# Mutations of a minibinder against an Aphanomyces astaci CS domain-containing protein

The target was a CS domain-containing protein from Aphanomyces astaci.

Target sequence: MPLTPQFTWEEDVSSIALRVPLKGASRKDVDIYVADLVVKVNFKPYVLLVDLHAAVEPENTTVTITNGVVVLVAQKHERRVWKQLGFDGTKADCLARRKASMARKEAYEQKQSEARKDLKYRNEKQTLRDQMSLDELERQRLDDLKATEKQREEVLFFS

Starting binder sequence: MKEFIEDLREVVRYFEGKPIDYEEALIEFEFAFSKYRRRTGKGSAEERRRVLAWFLRLLEEAQ

All structures and changes in binding described here were predicted, and none was measured.

## The face of the second helix

In trial 1, the sequence containing serine 34 to leucine was predicted to bind the target more loosely than its parent, the best design so far and here the starting one. Ser34, in the binder's second helix, had rested against Tyr33 on a target strand. The variant could not be placed reliably on the target, possibly because the site lacked room for a branched side chain. Serine was retained.

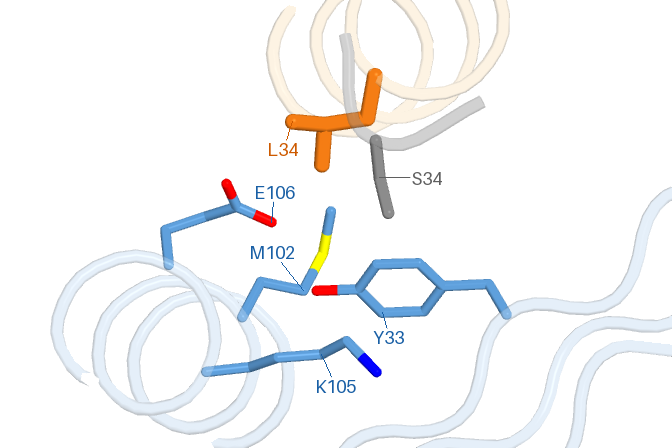
Serine 34 to leucine, with the old side chain in gray, the new one in orange, and target Tyr33, Met102, Lys105 and Glu106 in blue. Dashes in these pictures mark polar contacts in a single prediction; a bond that most other predictions lack is treated as absent in the text.

The trial 2 variant, combining glutamate 28 to isoleucine with phenylalanine 33 to valine, was modelled as a far weaker binder than the parent. Binder Glu28 had grazed target Lys40, and binder Phe33 had lain against target Glu106. No dependable complex emerged, and both mutations were dropped. Losing a complementary charge, losing aromatic surface, or putting β-branched residues into a helix could each have contributed.

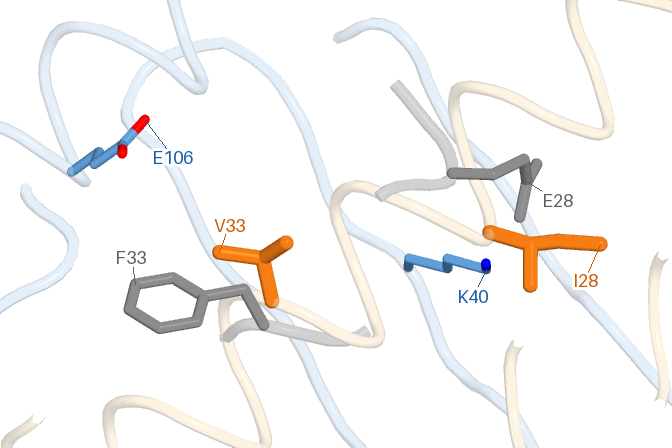
Glutamate 28 to isoleucine and phenylalanine 33 to valine, with target Lys40 and Glu106.

In trial 3, predicted affinity after glutamate 23 to phenylalanine stood far below that of the parent. Binder Glu23 had only brushed Leu95, Ala96 and Lys99 on a target helix, yet the variant's binding mode was uncertain. An acidic side chain may have suited the neighbourhood of Lys99 better than a bulky, uncharged ring. Glutamate stayed.

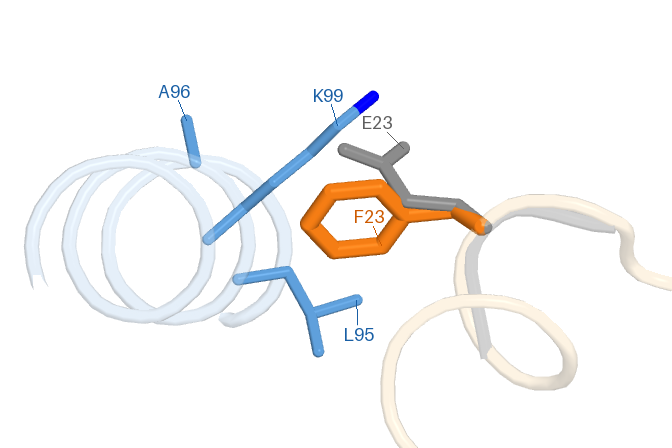
Glutamate 23 to phenylalanine, superimposed on the parent's pose, with target Leu95, Ala96 and Lys99.

## The second helix and the turn into the third

In trial 4, the sequence containing arginine 37 to valine and alanine 45 to serine was predicted to bind with essentially unchanged tightness. Binder Arg37 had formed a salt bridge with target Glu109, and Ala45, opening the binder's third helix, had touched target Gln110. Neither replacement kept a persistent contact. The binder shifted, however, and its Glu24 paired with target Lys91, perhaps offsetting the losses. The parent was kept.

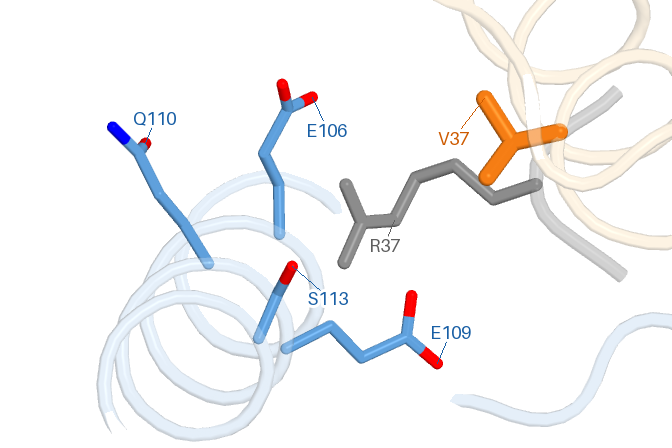
Arginine 37 to valine, with target Glu106, Glu109, Gln110 and Ser113.

The trial 5 variant, carrying phenylalanine 31 to tyrosine and alanine 45 to glutamate, was computed to be a weaker binder than the parent. Binder Phe31 had nestled among the target's strand residues Tyr33, Val38, Lys40 and Leu49 and its helical Met102. Tyr31 retained Tyr33 and Lys40 and hydrogen-bonded to target Asp31, but left the other residues, while Glu45 made no lasting contact. The binder moved, and its Ile27 lost target Arg98. The hydroxyl may have been ill suited to a largely nonpolar pocket, although its effect was not isolated. Neither mutation was kept.

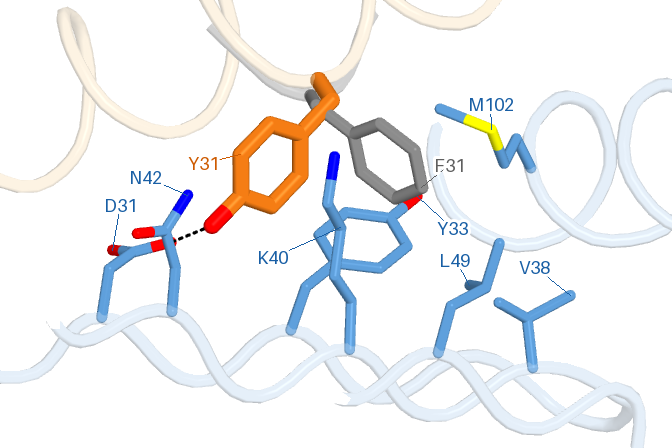
Phenylalanine 31 to tyrosine, with target residues including Asp31, Tyr33, Val38, Lys40, Leu49 and Met102.

In trial 6, modelled affinity after glycine 43 to isoleucine stood about level with that of the parent. This binder loop position did not engage the target with either residue, so the added nonpolar surface found no partner there. The salt bridge from binder Glu24 to target Lys91 appeared again without a net benefit, and glycine remained.

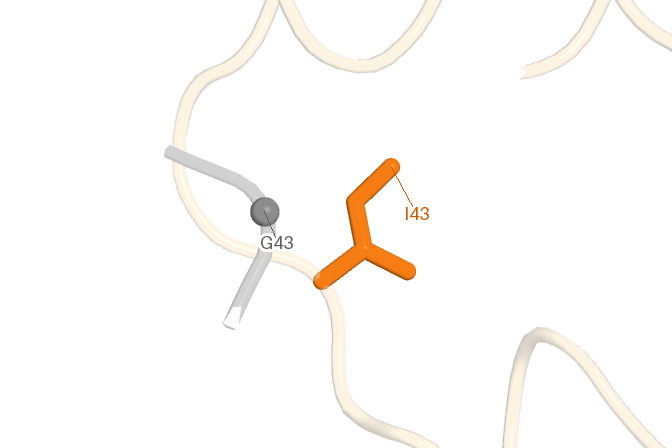
Glycine 43 to isoleucine, with no target residue near enough to be drawn.

In trial 7, the sequence containing lysine 35 to asparagine was predicted to bind more loosely than the parent. Binder Lys35 had lain against Asp31 on a target strand. Asparagine preserved that contact and added a hydrogen bond. The binder also shifted, gaining salt bridges from its Asp7 to target Lys44 and its Arg39 to target Asp31, but bringing its Arg38 close to the similarly charged target Arg27. That repulsion, or the loss of a long, positive side chain beside Asp31, may have outweighed the gains. Lysine was retained.

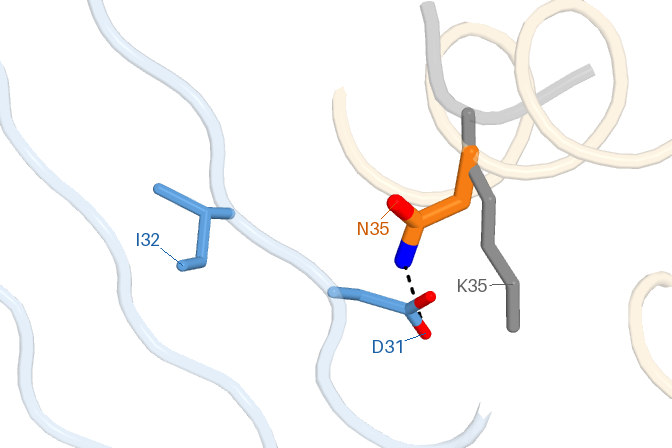
Lysine 35 to asparagine, with target Asp31 and Ile32.

The glutamate 23 to tyrosine variant of trial 8 was predicted to be a far weaker binder than the parent and was discarded. As with phenylalanine, no reliable placement was found. The hydroxyl did not rescue an aromatic ring beside target Leu95, Ala96 and Lys99, suggesting that bulk, the missing negative charge, or both underlay the two results.

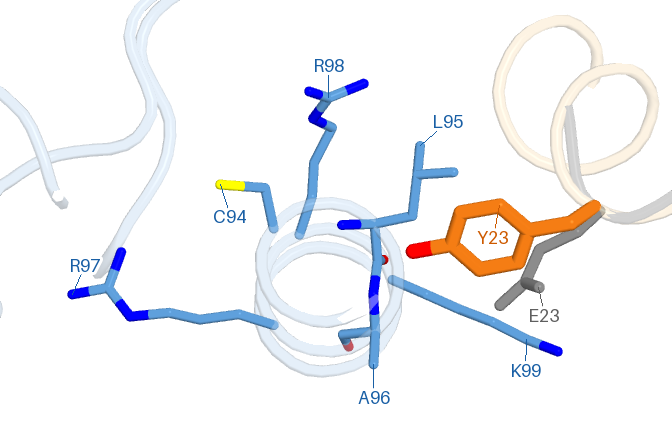
Glutamate 23 to tyrosine, superimposed on the parent's pose, with target Cys94 through Lys99.

## The loops and helix ends

In trial 9, computed affinity after aspartate 21 to serine and serine 44 to aspartate stood above that of the parent, and this variant became the new parent. The positions lay in the loops flanking the binder's second helix, and neither held a stable target contact before or after. The binder settled differently, with its Glu24 bridging to target Lys91 and leaning on Leu95. The benefit was presumably indirect, perhaps through altered helix capping, since each residue lay just ahead of a helix. This trial could not assign it to either mutation.

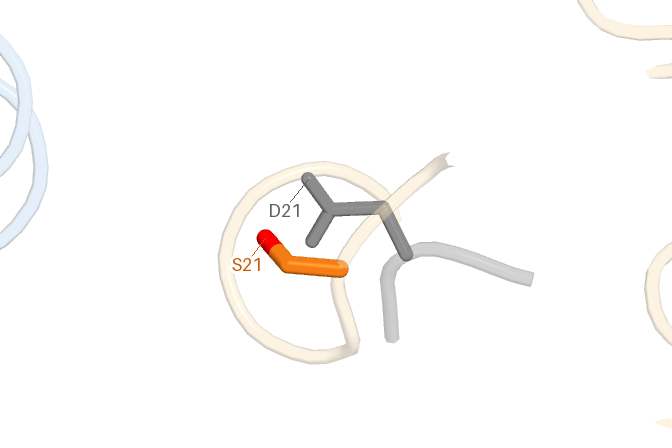
Aspartate 21 to serine, with no target residue close enough to be shown.

In trial 10, the sequence containing alanine 45 to proline was modelled as binding about as tightly as the parent. Binder Ala45 no longer met the target consistently, and proline did not either. Proline is often tolerated in the first turn of a helix, which may explain the lack of a penalty. It was not adopted.

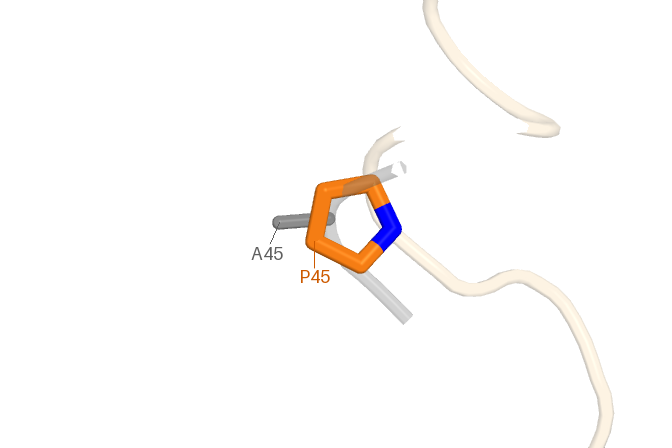
Alanine 45 to proline, with no target residue within drawing range.

The trial 11 variant, with glutamate 24 to methionine and arginine 39 to tryptophan, was predicted to be a weaker binder than the parent. Binder Met24 still touched target Leu95 but could not form the salt bridge to Lys91. Binder Arg39 had hydrogen-bonded to the backbone of target Lys28, whereas tryptophan lay against that residue and hydrogen-bonded to target Asp31. New contacts elsewhere, including a salt bridge from binder Arg37 to target Glu106, did not compensate. Either lost interaction could have mattered, and both original residues were kept.

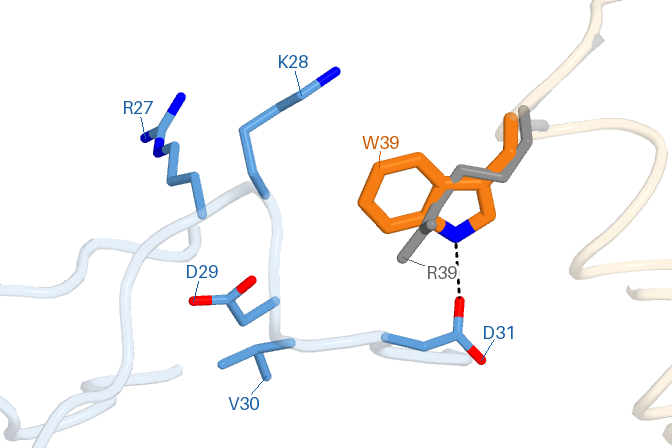
Arginine 39 to tryptophan, with target Arg27 through Asp31.

## The centre of the interface

In trial 12, predicted affinity after glutamate 30 to methionine stood above that of the parent. Glu30, midway along the binder's second helix, had held a negative charge close to target Glu106. Methionine instead packed against Met102 and Ala103 of the target helix, and binder Ile27 gained contact with target Lys99. The flexible, nonpolar side chain probably helped both by relieving repulsion and by covering a hydrophobic patch. This variant became the parent.

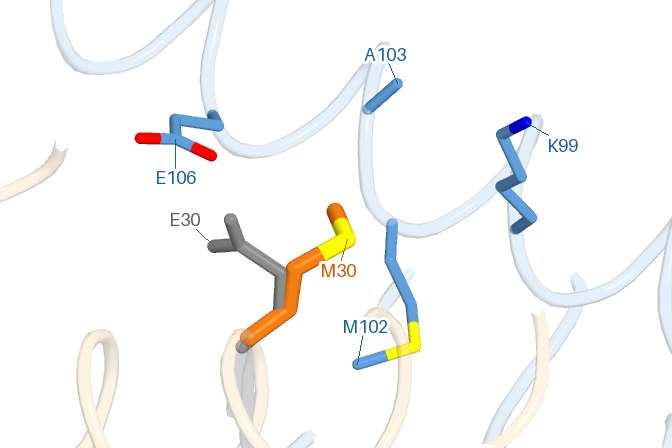
Glutamate 30 to methionine, with target Lys99, Met102, Ala103 and Glu106.

In trial 13, the sequence containing lysine 35 to valine was computed to bind far more loosely than the parent. Valine still touched target Asp31, and binder Arg39 gained a salt bridge to it, so the contacts did not explain the large loss. Both valine and the earlier asparagine are shorter than lysine, uncharged and less favourable in a helix, and any of these differences might have been responsible. Lysine again stayed.

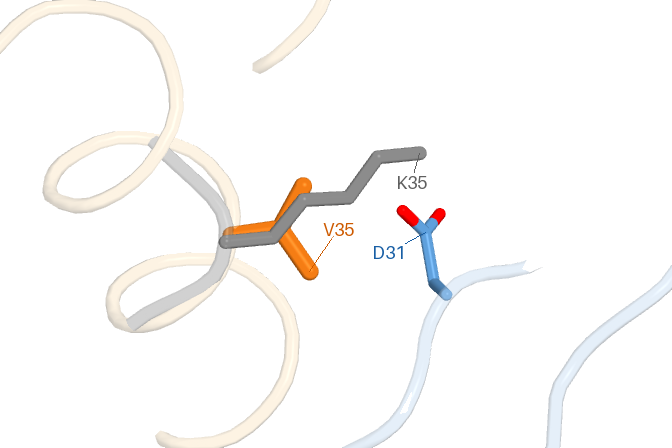
Lysine 35 to valine, with target Asp31.

## The periphery of the interface

The serine 21 to aspartate variant of trial 14 was predicted to be a stronger binder than the parent and replaced it. This mutation restored the starting residue. Serine had made no lasting target contact, whereas aspartate just reached target Lys91, a plausible electrostatic partner. Binder Glu28 gained a salt bridge to target Lys40 and binder Arg37 came to lie against target Glu109, while binder Arg48 lost its packing against target Glu106. In hindsight, Asp44 seemed the likelier source of the gain in trial 9, although it was never tested alone and the background had since changed.

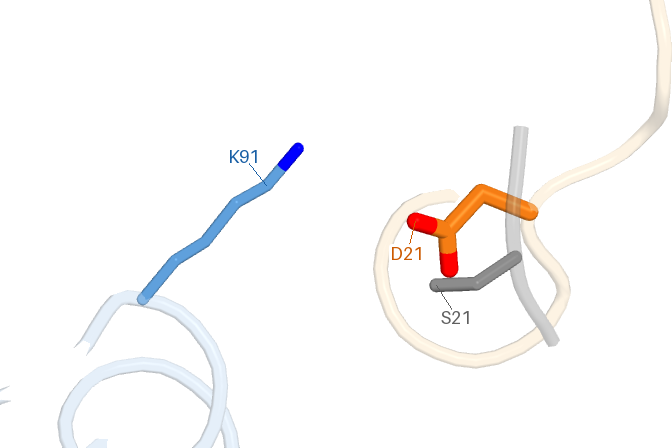
Serine 21 to aspartate, with target Lys91.

In trial 15, expected affinity after alanine 45 to proline stood roughly level with that of the parent. Binder Ala45 now skimmed target Gln110, and proline met it more fully, but binder Arg37 ceased to pack against target Glu109. These small changes may have cancelled, and alanine was kept.

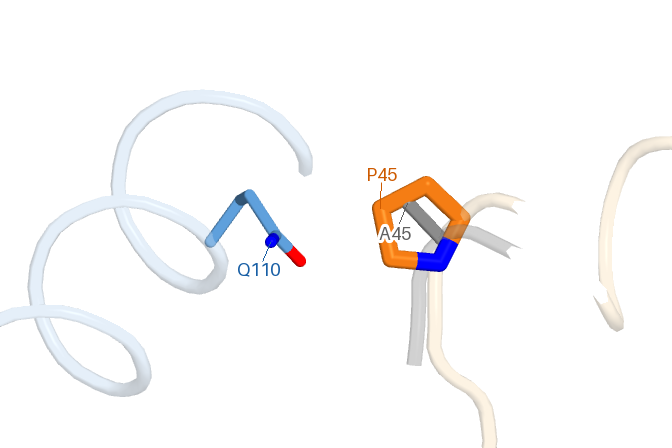
Alanine 45 to proline, with target Gln110.

In trial 16, the sequence containing phenylalanine 4 to leucine was predicted to bind with much the same tightness as the parent. Neither side chain, in the binder's first helix, engaged the target, and the exchange of one hydrophobic residue for another was apparently tolerated. It was not carried forward.

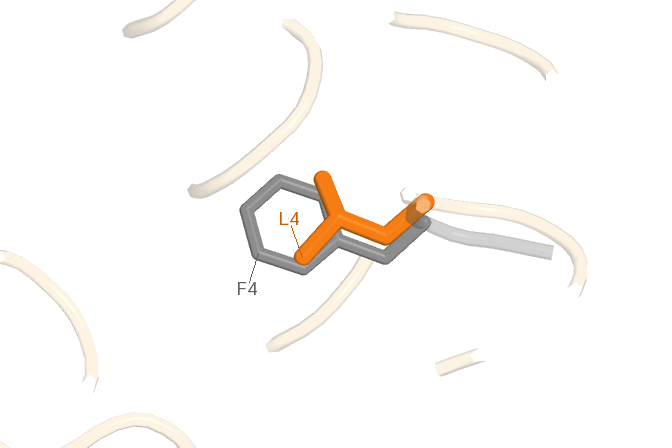
Phenylalanine 4 to leucine, with no target residue near enough to appear.

## The interface as a whole

The best design came from trial 14 and differed from the start by glutamate 30 to methionine and serine 44 to aspartate. Its predicted binding was far better than that of the starting design, and its interface was modelled with confidence.

Final binder sequence: MKEFIEDLREVVRYFEGKPIDYEEALIEFMFAFSKYRRRTGKGDAEERRRVLAWFLRLLEEAQ

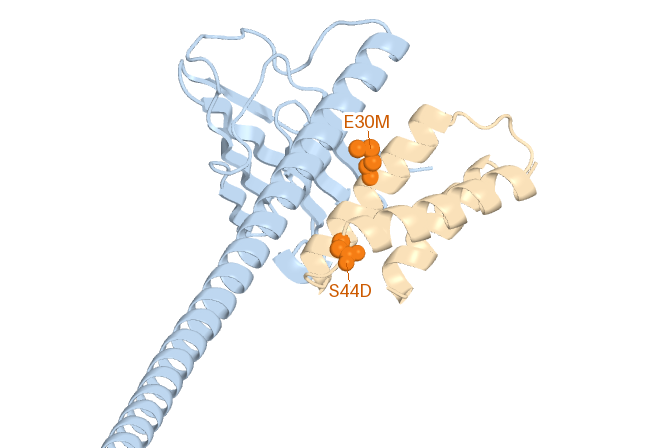
The final complex, with the target in pale blue, the binder in pale orange, and side chains that differ from the start as orange spheres.

The predictions favoured a binder whose second helix laid a nonpolar centre across the target's strands and helix. Binder Phe31 filled the site formed by target Tyr33, Val38, Lys40, Leu49 and Met102. Binder Leu26, Ile27 and Met30 covered the target helix between Leu95 and Glu106, with methionine preferred to glutamate at position 30. The small binder Ser34 sat against target Tyr33.

Around that centre, the predictions favoured complementary charges. Binder Glu10, Glu23, Glu24 and Glu28 paired with target Lys44, Lys99, Lys91 and Lys40, respectively, and binder Arg37, Arg38 and Arg48 with target Glu109, Asp31 and Glu106. Lysine was preferred at binder position 35, beside target Asp31, and the best design carried aspartate at loop positions 21 and 44. Binder positions 4, 43 and 45 offered no gain with the residues tried, and Arg37 was replaceable in one double mutant.

The predictions argued against aromatic rings at binder position 23, a negative charge at 30, leucine's bulk at 34, and short, neutral side chains at 35. Tyrosine at 31 and the replacements at 24, 28, 33 and 39 also warranted caution, although that evidence came only from paired mutations. A new hydrogen bond or salt bridge was not enough to improve predicted binding when central packing or a well-placed charge was given up with it.